The target is a GP-PDE (glycerophosphodiester phosphodiesterase) domain-containing protein from Acholeplasma laidlawii.

Target sequence: MLSTLKLKDTYKIPLLDAYIDICKTYHKEAIIELKPKFSLDQIKFFIEKIEAHDYLDHVIFISFHRENLVQLKSILKICNIQILTDTFDEDIFNFLIKHRFDLSIHHSQVTKDLINLLHKNDIKISTWTVNDKVLMESLAKLGIDYITTDGI

The binder is a 64-residue minibinder, starting from: MKTRYVHTFPLVGLSDDDLDEEALFRRLRPIAPGVDPDDPNIITREDVRAAVRRARARARAARR

Folding the sequences together gives this model.
């Protein structure tokens, strides 16, 4: 009850609602980063707010915290989830395969071999943060699926 | 198949008081290579302001 009442005070996150509304209106992917570790009840609240837009199939959840992602998957049967990481190793790869998550990795770690490996396993790859136009174009030619940018 | 250029929305807690309308607009601007500046789907500052006003109004109404 108390957690439910606290979460129903939705004016505290109206910018999330505005973000998704605009993304939906303009047919853009909505990329939502769960920055801190959240409780299961908090994650259920965010899912409820997002589902109200009827746009969940165009939302991608990302986090450095594996716990957030596992909890999201436990609630949602079909969802787009990416783990954020600075580096790629066998532990991350096994985690992606186990949970069928996608990858979001620092651009310095991206190679054609990495993209090919992940695509062979039906795993999409995103990279961040790329603001240089030449680098953007070269990554796109390698087959990267998403590029996170600050703009300009 | 085509690379998508994206921004992220940071969820930091149960409040987004640390974000404002201008920060949200910057996160939604089309800025990637190949974006047509005449595309009618270019998000404007006015669009973002209106969406924020609607979301805030809905939040206030839900509290009552």
């Amino acid at each position: 009850m108390l957690s439910t009442l606290k979460l129903k005070d939705t004016y505290k996150i109206p910018l999330l609602d505005a973000y998704i509304d605009i993304c939906k209106t303009y047919h853009k992917e909505a990329i939502i980063e769960l920055k801190p570790k959240f409780s299961l009840d908090q994650i259920k609240f965010f899912i409820e707010k997002i589902e109200a837009h009827d746009y969940l199939d165009h939302v991608i959840f990302i986090s450095f915290h594996r716990e957030n992602l596992v909890q999201l998957k436990s609630i949602l049967k079909i969802c787009n989830i990416q783990i954020l990481t600075d580096t790629f190793d066998e532990d991350i790869f096994n985690f992606l395969i186990k949970h069928r998550f996608d990858l979001s990795i620092h651009h310095s770690q991206v190679t054609k071999d990495l993209i090919n490996l992940l695509h062979k396993n039906d795993i999409k790859i995103s990279t961040w943060t790329v603001n240089d136009k030449v680098l953007m174009e070269s990554l796109a030619k390698l087959g990267i699926d998403y590029i996170t940018t600050d703009g300009i | 198949m085509k690379t998508r250029y994206v921004h992220t929305f940071p969820l930091v807690g149960l409040s987004d008081d640390d974000l404002d309308e201008e920060a949200l607009f910057r996160r939604l601007r089309p800025i990637a290579p190949g974006v047509d500046p005449d595309d009618p789907n270019i998000i404007t500052r006015e669009d973002v302001r209106a969406a924020v006003r609607r979301a805030r109004a809905r939040a206030r109404a839900a509290r009552r």

The site includes the target's strand residues I31–L34 and Y146–T148, and a helical surface bearing L15, Y19 and I22. The starting binder pairs two short strands with the target's backbone and rests its helices on the helical surface. All structures and binding outcomes here are computed predictions, not laboratory measurements.

## Trial 1

H7K + A62R ranks higher than the start and becomes the working design. Between the binder's strands, K7 keeps the backbone hydrogen bond to target Y19 but loses histidine's contacts with T149 and D150. Binder R62, in the second helix, sits near the like-charged target K49. These contacts do not explain the gain.

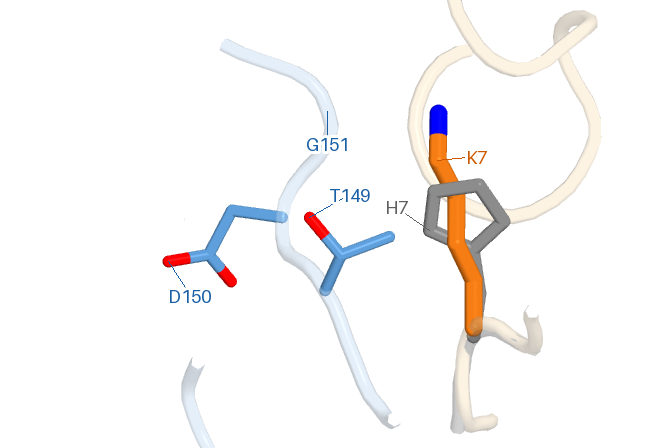
H7K beside target T149, D150 and G151, with the old side chain gray, the new one orange and target residues blue. The close-ups each come from a single predicted structure, whose polar contacts are dashed; the text follows the consensus of the predictions, so the two can differ.

## Trial 2

S15D lowers predicted affinity and is dropped. The binder's loop serine only grazes target K12 and I13, and the variant cannot be placed reliably, leaving the cause unclear.

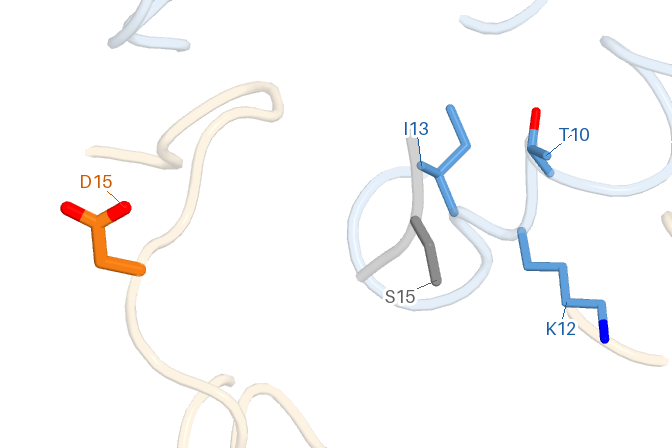
S15D, laid onto the earlier design's pose, near target T10, K12 and I13.

## Trial 3

With V12T + S15D + I42K, predicted affinity is higher, and all are kept. In the binder's loops, T12 meets target K35 as valine did, D15 brushes Y11 and K12, and K42 largely gives up isoleucine's contact with Y26. Binder G34 gains a backbone hydrogen bond to target K133. S15D, unfavorable alone, is acceptable in this company.

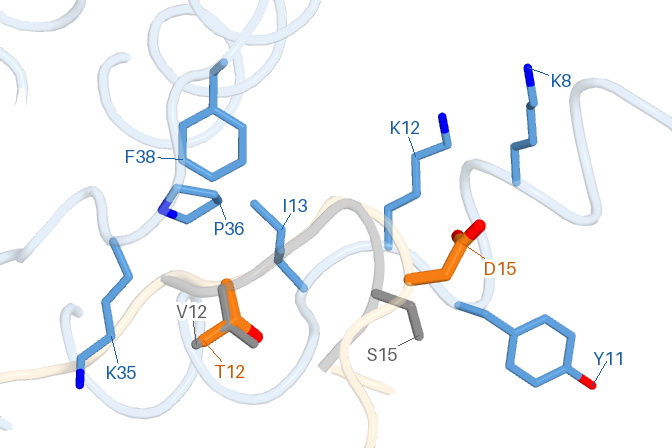
V12T and S15D with target K8, Y11, K12, I13, K35, P36 and F38.

## Trial 4

T12D + L19D + G34N ranks far lower and is discarded. The original loop residues touch target K35, L15 and K133, respectively, but the variant has no dependable pose. A charge beside the hydrophobic target L15 may be costly, though L19D is not tested alone.

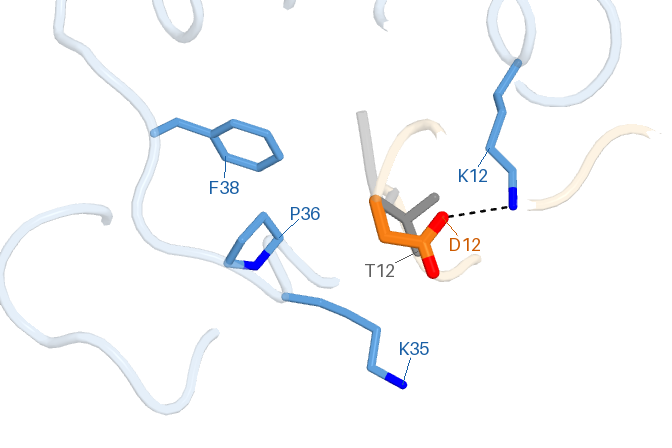
T12D near target K12, K35, P36 and F38.

## Trial 5

Predicted affinity is far lower for Y5F + T12D + V48L, so the working design stands. Binder Y5, in the first strand, lies against target M136 and I147, while helical V48 touches I22. Removing a hydroxyl and enlarging an aliphatic side chain look conservative, but without a trustworthy pose, neither can be separated from T12D.

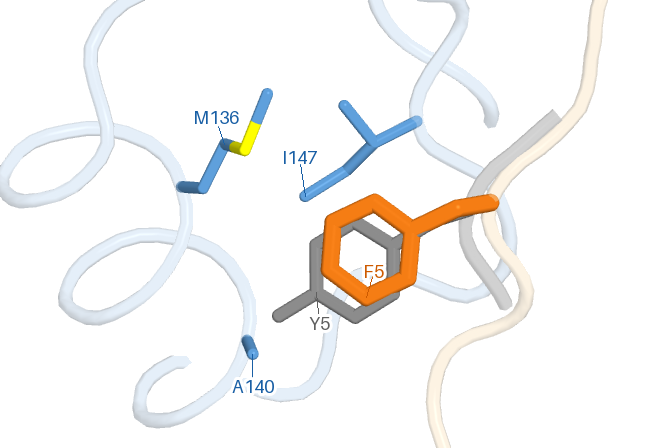
Y5F with target M136, A140 and I147.

## Trial 6

L11H + G13I + A59K ranks lower and is set aside. Binder L11, in the second strand, nestles among target I32, F38 and F46 and makes backbone hydrogen bonds to E33 and K35. The more polar histidine loses this packing and pairing. That loss probably outweighs the new contacts of binder I13 with target L16 and F46, and of binder K59 with target P14.

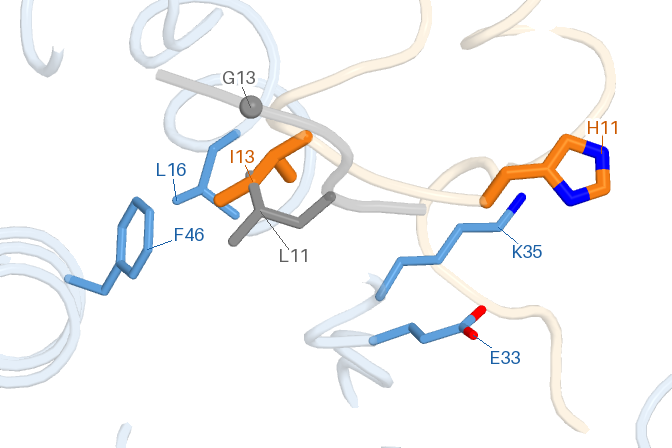
L11H and G13I, with the old binder laid onto the new pose, near target L16, E33, K35 and F46.

## Trial 7

Y5I + L19Y + R63W + R64E gives lower predicted affinity and is not kept. Binder I5 still touches target M136 and I147, adding T149, and binder Y19 still meets target L15. At the binder's tail, W63 reaches target K6 while E64 stays free. Lost contacts elsewhere, with target K133 and M136, may matter more than these additions.

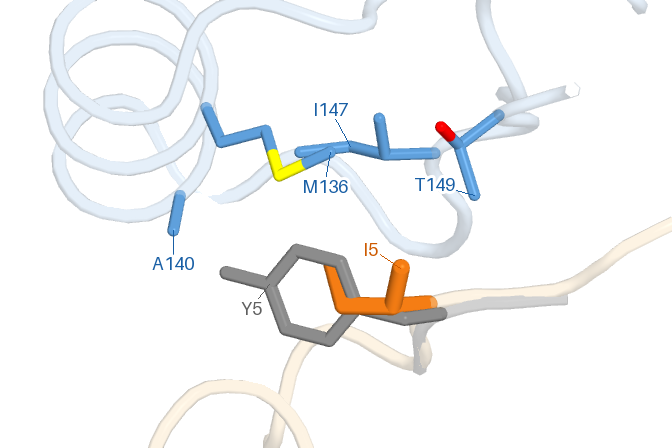
Y5I with target M136, A140, I147 and T149.

## Trial 8

The working design stays, as K7E + F9Y + D15S + P30G ranks lower. Binder E7 gains a salt bridge to target K28. Binder Y9, in the second strand, keeps phenylalanine's contacts with target L15, L16 and Y19 and adds a hydrogen bond to the L16 backbone. Binder S15 and G30 only skim the target. The new bonds may not repay the cost of burying a hydroxyl or of putting flexible glycine in the first helix.

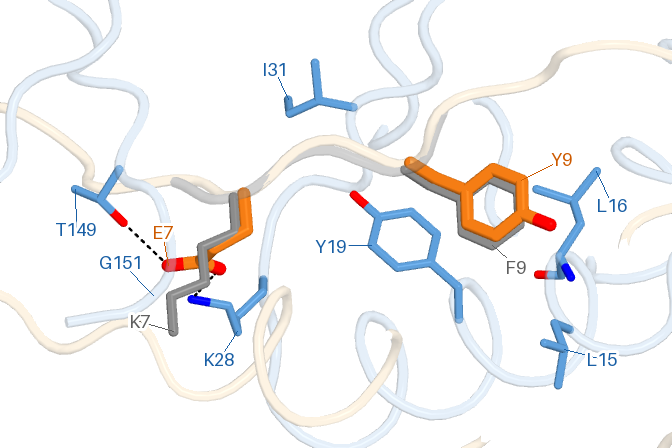
F9Y and K7E with target L15, L16, Y19, K28, I31, T149 and G151.

## Trial 9

Y5F + P30R ranks far lower and is rejected. No reliable pose emerges. Binder P30 has no stable target contact to lose, and Y5F also appeared in trial 5, so suspicion falls on the change beside target M136 and I147. The contacts do not reveal why the hydroxyl would matter.

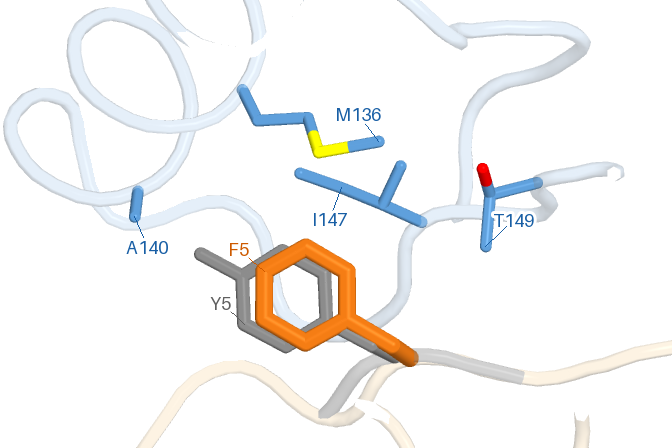
Y5F with target M136, A140, I147 and T149.

## Trial 10

Predicted affinity is lower with L19K + R29Q + I31H + R62Q, and none is retained. Binder K19 loses leucine's contact with target L15, and Q29 loses a faint contact with D150 and G151. Binder H31 extends from target T149 to G151 and I152, while Q62 removes the like charge near target K49. The lost hydrophobic contact is one possible cause.

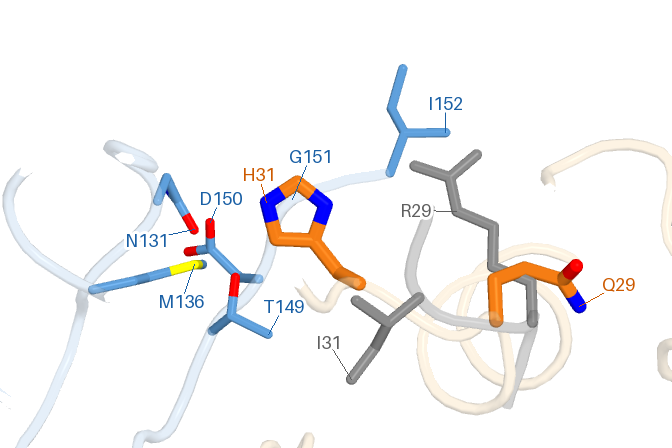
I31H and R29Q with target N131, M136, T149, D150, G151 and I152.

## Trial 11

E21D + R29L ranks higher and is carried forward. Both lie in the binder's first helix, and neither new side chain holds a target contact. Their neighbors change partners: binder L28 gains target L15 and binder P30 gains I22 and C23, while binder L19 and L24 let go of target L15 and Y19. The benefit may come from reseating this helix.

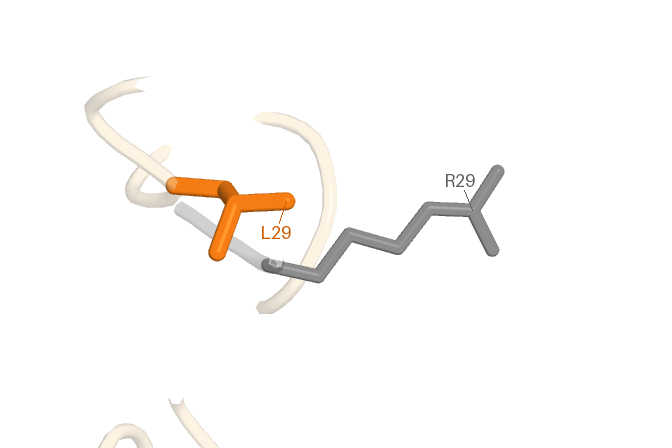
R29L, with the old binder laid onto the new pose and no target residue close enough to draw.

## Trial 12

F9V + I43L + A55L has far lower predicted affinity and is dropped. Binder V9 keeps its strand pairing but no longer reaches target L16, and L43 preserves contact with I22 and Y26. Binder L55 trades target P14 and D17 for I13. The pose shifts, undoing the gains at binder L28 and P30. An underfilled position 9 or a crowded position 55 could be responsible.

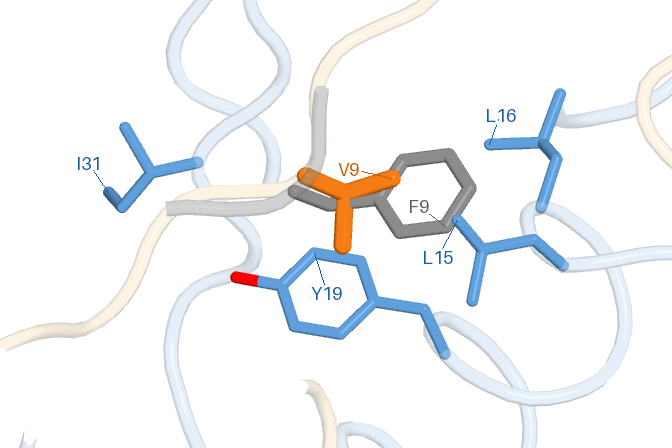
F9V with target L15, L16, Y19 and I31.

## Trial 13

T12D + L14F + P30R + V48L raises predicted affinity, giving a new working design. Binder D12 and F14 touch the target only lightly, R30 surrenders proline's contacts, and L48 meets target I22 as valine did. Binder K7 gains hydrogen bonds to target Y19 and D150, so the benefit may be indirect. T12D, P30R and V48L are tolerated here, which strengthens the suspicion of their earlier partner Y5F, although the background has also changed.

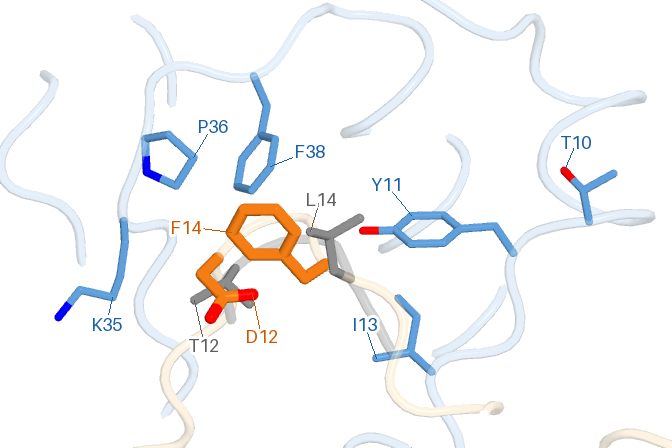
T12D and L14F with target T10, Y11, I13, K35, P36 and F38.

## Trial 14

F9W + R27K ranks lower and is not adopted. Binder W9 retains target L15, L16 and Y19 but loses I32, while K27 touches L15 as arginine did. Nearby, binder K7 loses its hydrogen bonds, suggesting that the larger ring disturbs the local fit.

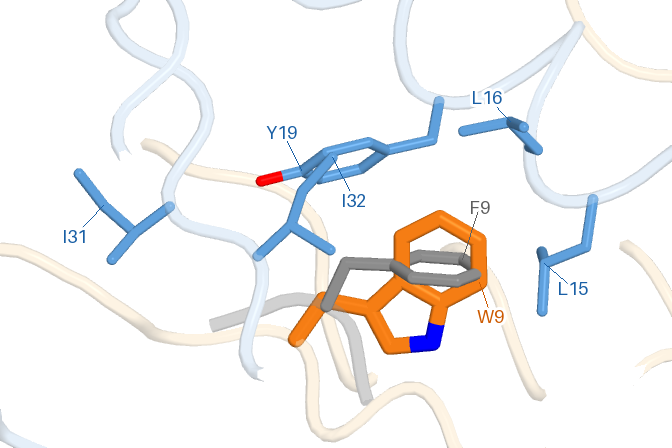
F9W with target L15, L16, Y19, I31 and I32.

## Trial 15

F9L + D12E leaves predicted affinity about the same, and the working design stays. Binder L9 keeps the strand pairing and touches target L15, L16 and Y19, though not I32. The longer binder E12 rests against target K35. An aromatic ring at position 9 seems dispensable if a sizeable hydrophobic group replaces it.

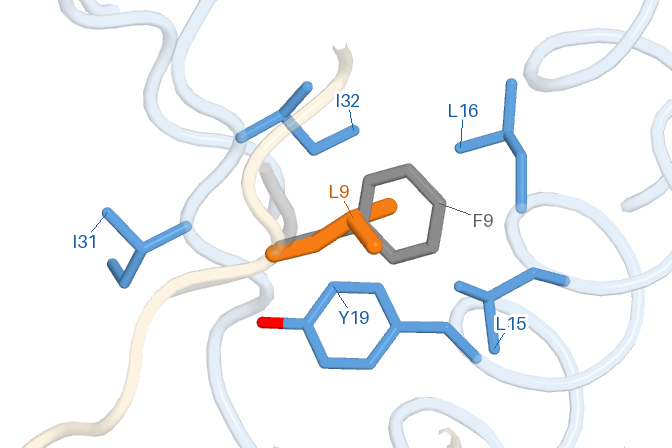
F9L with target L15, L16, Y19, I31 and I32.

## Trial 16

F9P + D15A ranks far lower and is discarded. Proline has no backbone NH to donate, and binder P9 loses both the pairing with target I31 and E33 and the packing against L15, L16 and Y19, touching E33 and I62 instead. Binder A15 also loses aspartate's hydrogen bonds to the backbone of target K12 and I13. The disrupted strand is the likelier main cause.

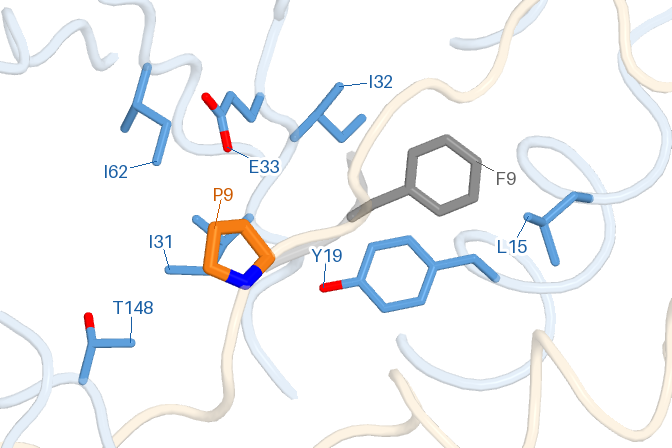
F9P with target L15, Y19, I31, I32, E33, I62 and T148.

## Trial 17

G34N gives higher predicted affinity and is kept. Neither residue at this loop position has a lasting target contact. Elsewhere, binder D16 and T44 gain backbone hydrogen bonds to target K12 and Y26, while binder K7 releases D150. The substitution alone earns this gain, perhaps by restricting the loop's flexibility.

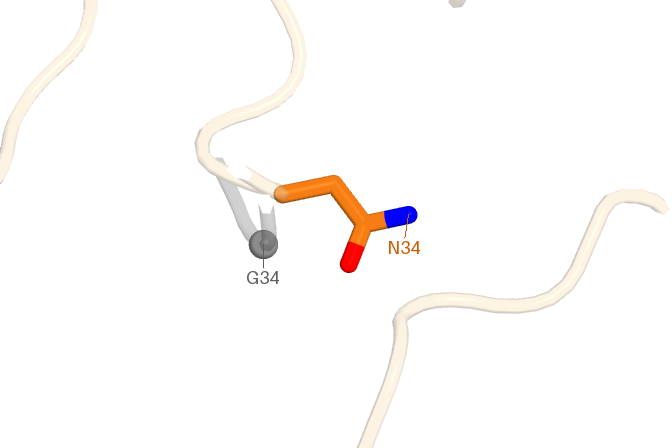
G34N, with no target residue close enough to draw.

## What the target wants

The best design, from trial 17, ranks far higher than the start and has a confidently predicted interface. It carries H7K + V12D + L14F + S15D + E21D + R29L + P30R + G34N + I42K + V48L + A62R.

Final sequence: MKTRYVKTFPLDGFDDDDLDDEALFRRLLRIAPNVDPDDPNKITREDLRAAVRRARARARARRR

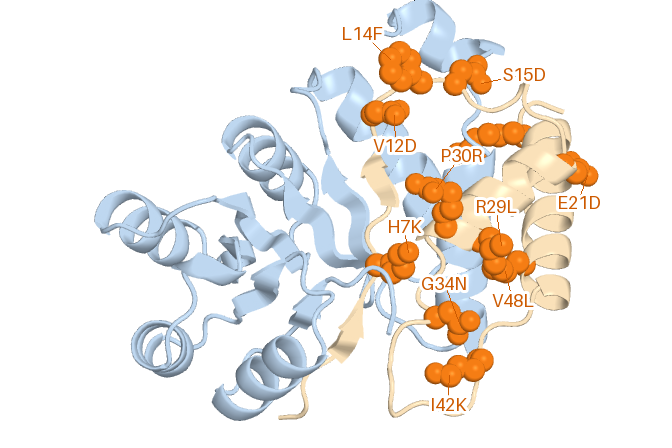
The final complex, target pale blue and binder pale orange, with side chains that differ from the start as orange spheres.

The predictions favor preserving the strand pairing: binder R4 and V6 with target D145, I147 and T149, and binder F9 and L11 with target I31, E33 and K35. They favor tyrosine at binder position 5, against target M136 and I147, and leucine at 11, among target I32, F38 and F46. Position 9 suits phenylalanine or leucine against target L15, L16 and Y19.

Around this core, the favored design lays binder L24, L28, I31, I43 and L48 over target L15, Y19 and I22, with small A55 against target P14 and A18. Salt bridges join binder R4, D39 and R54 to target E29, K28 and D21, though these positions were never varied.

The predictions argue against proline or valine at binder position 9 and phenylalanine at 5, and less strongly against larger rings at 9, histidine at 11 and charges at 19. Each of these was tried only in combination. Peripheral loop and helix positions offer room for improvement, but their effects depend on the rest of the binder, and added contacts alone do not ensure higher predicted affinity.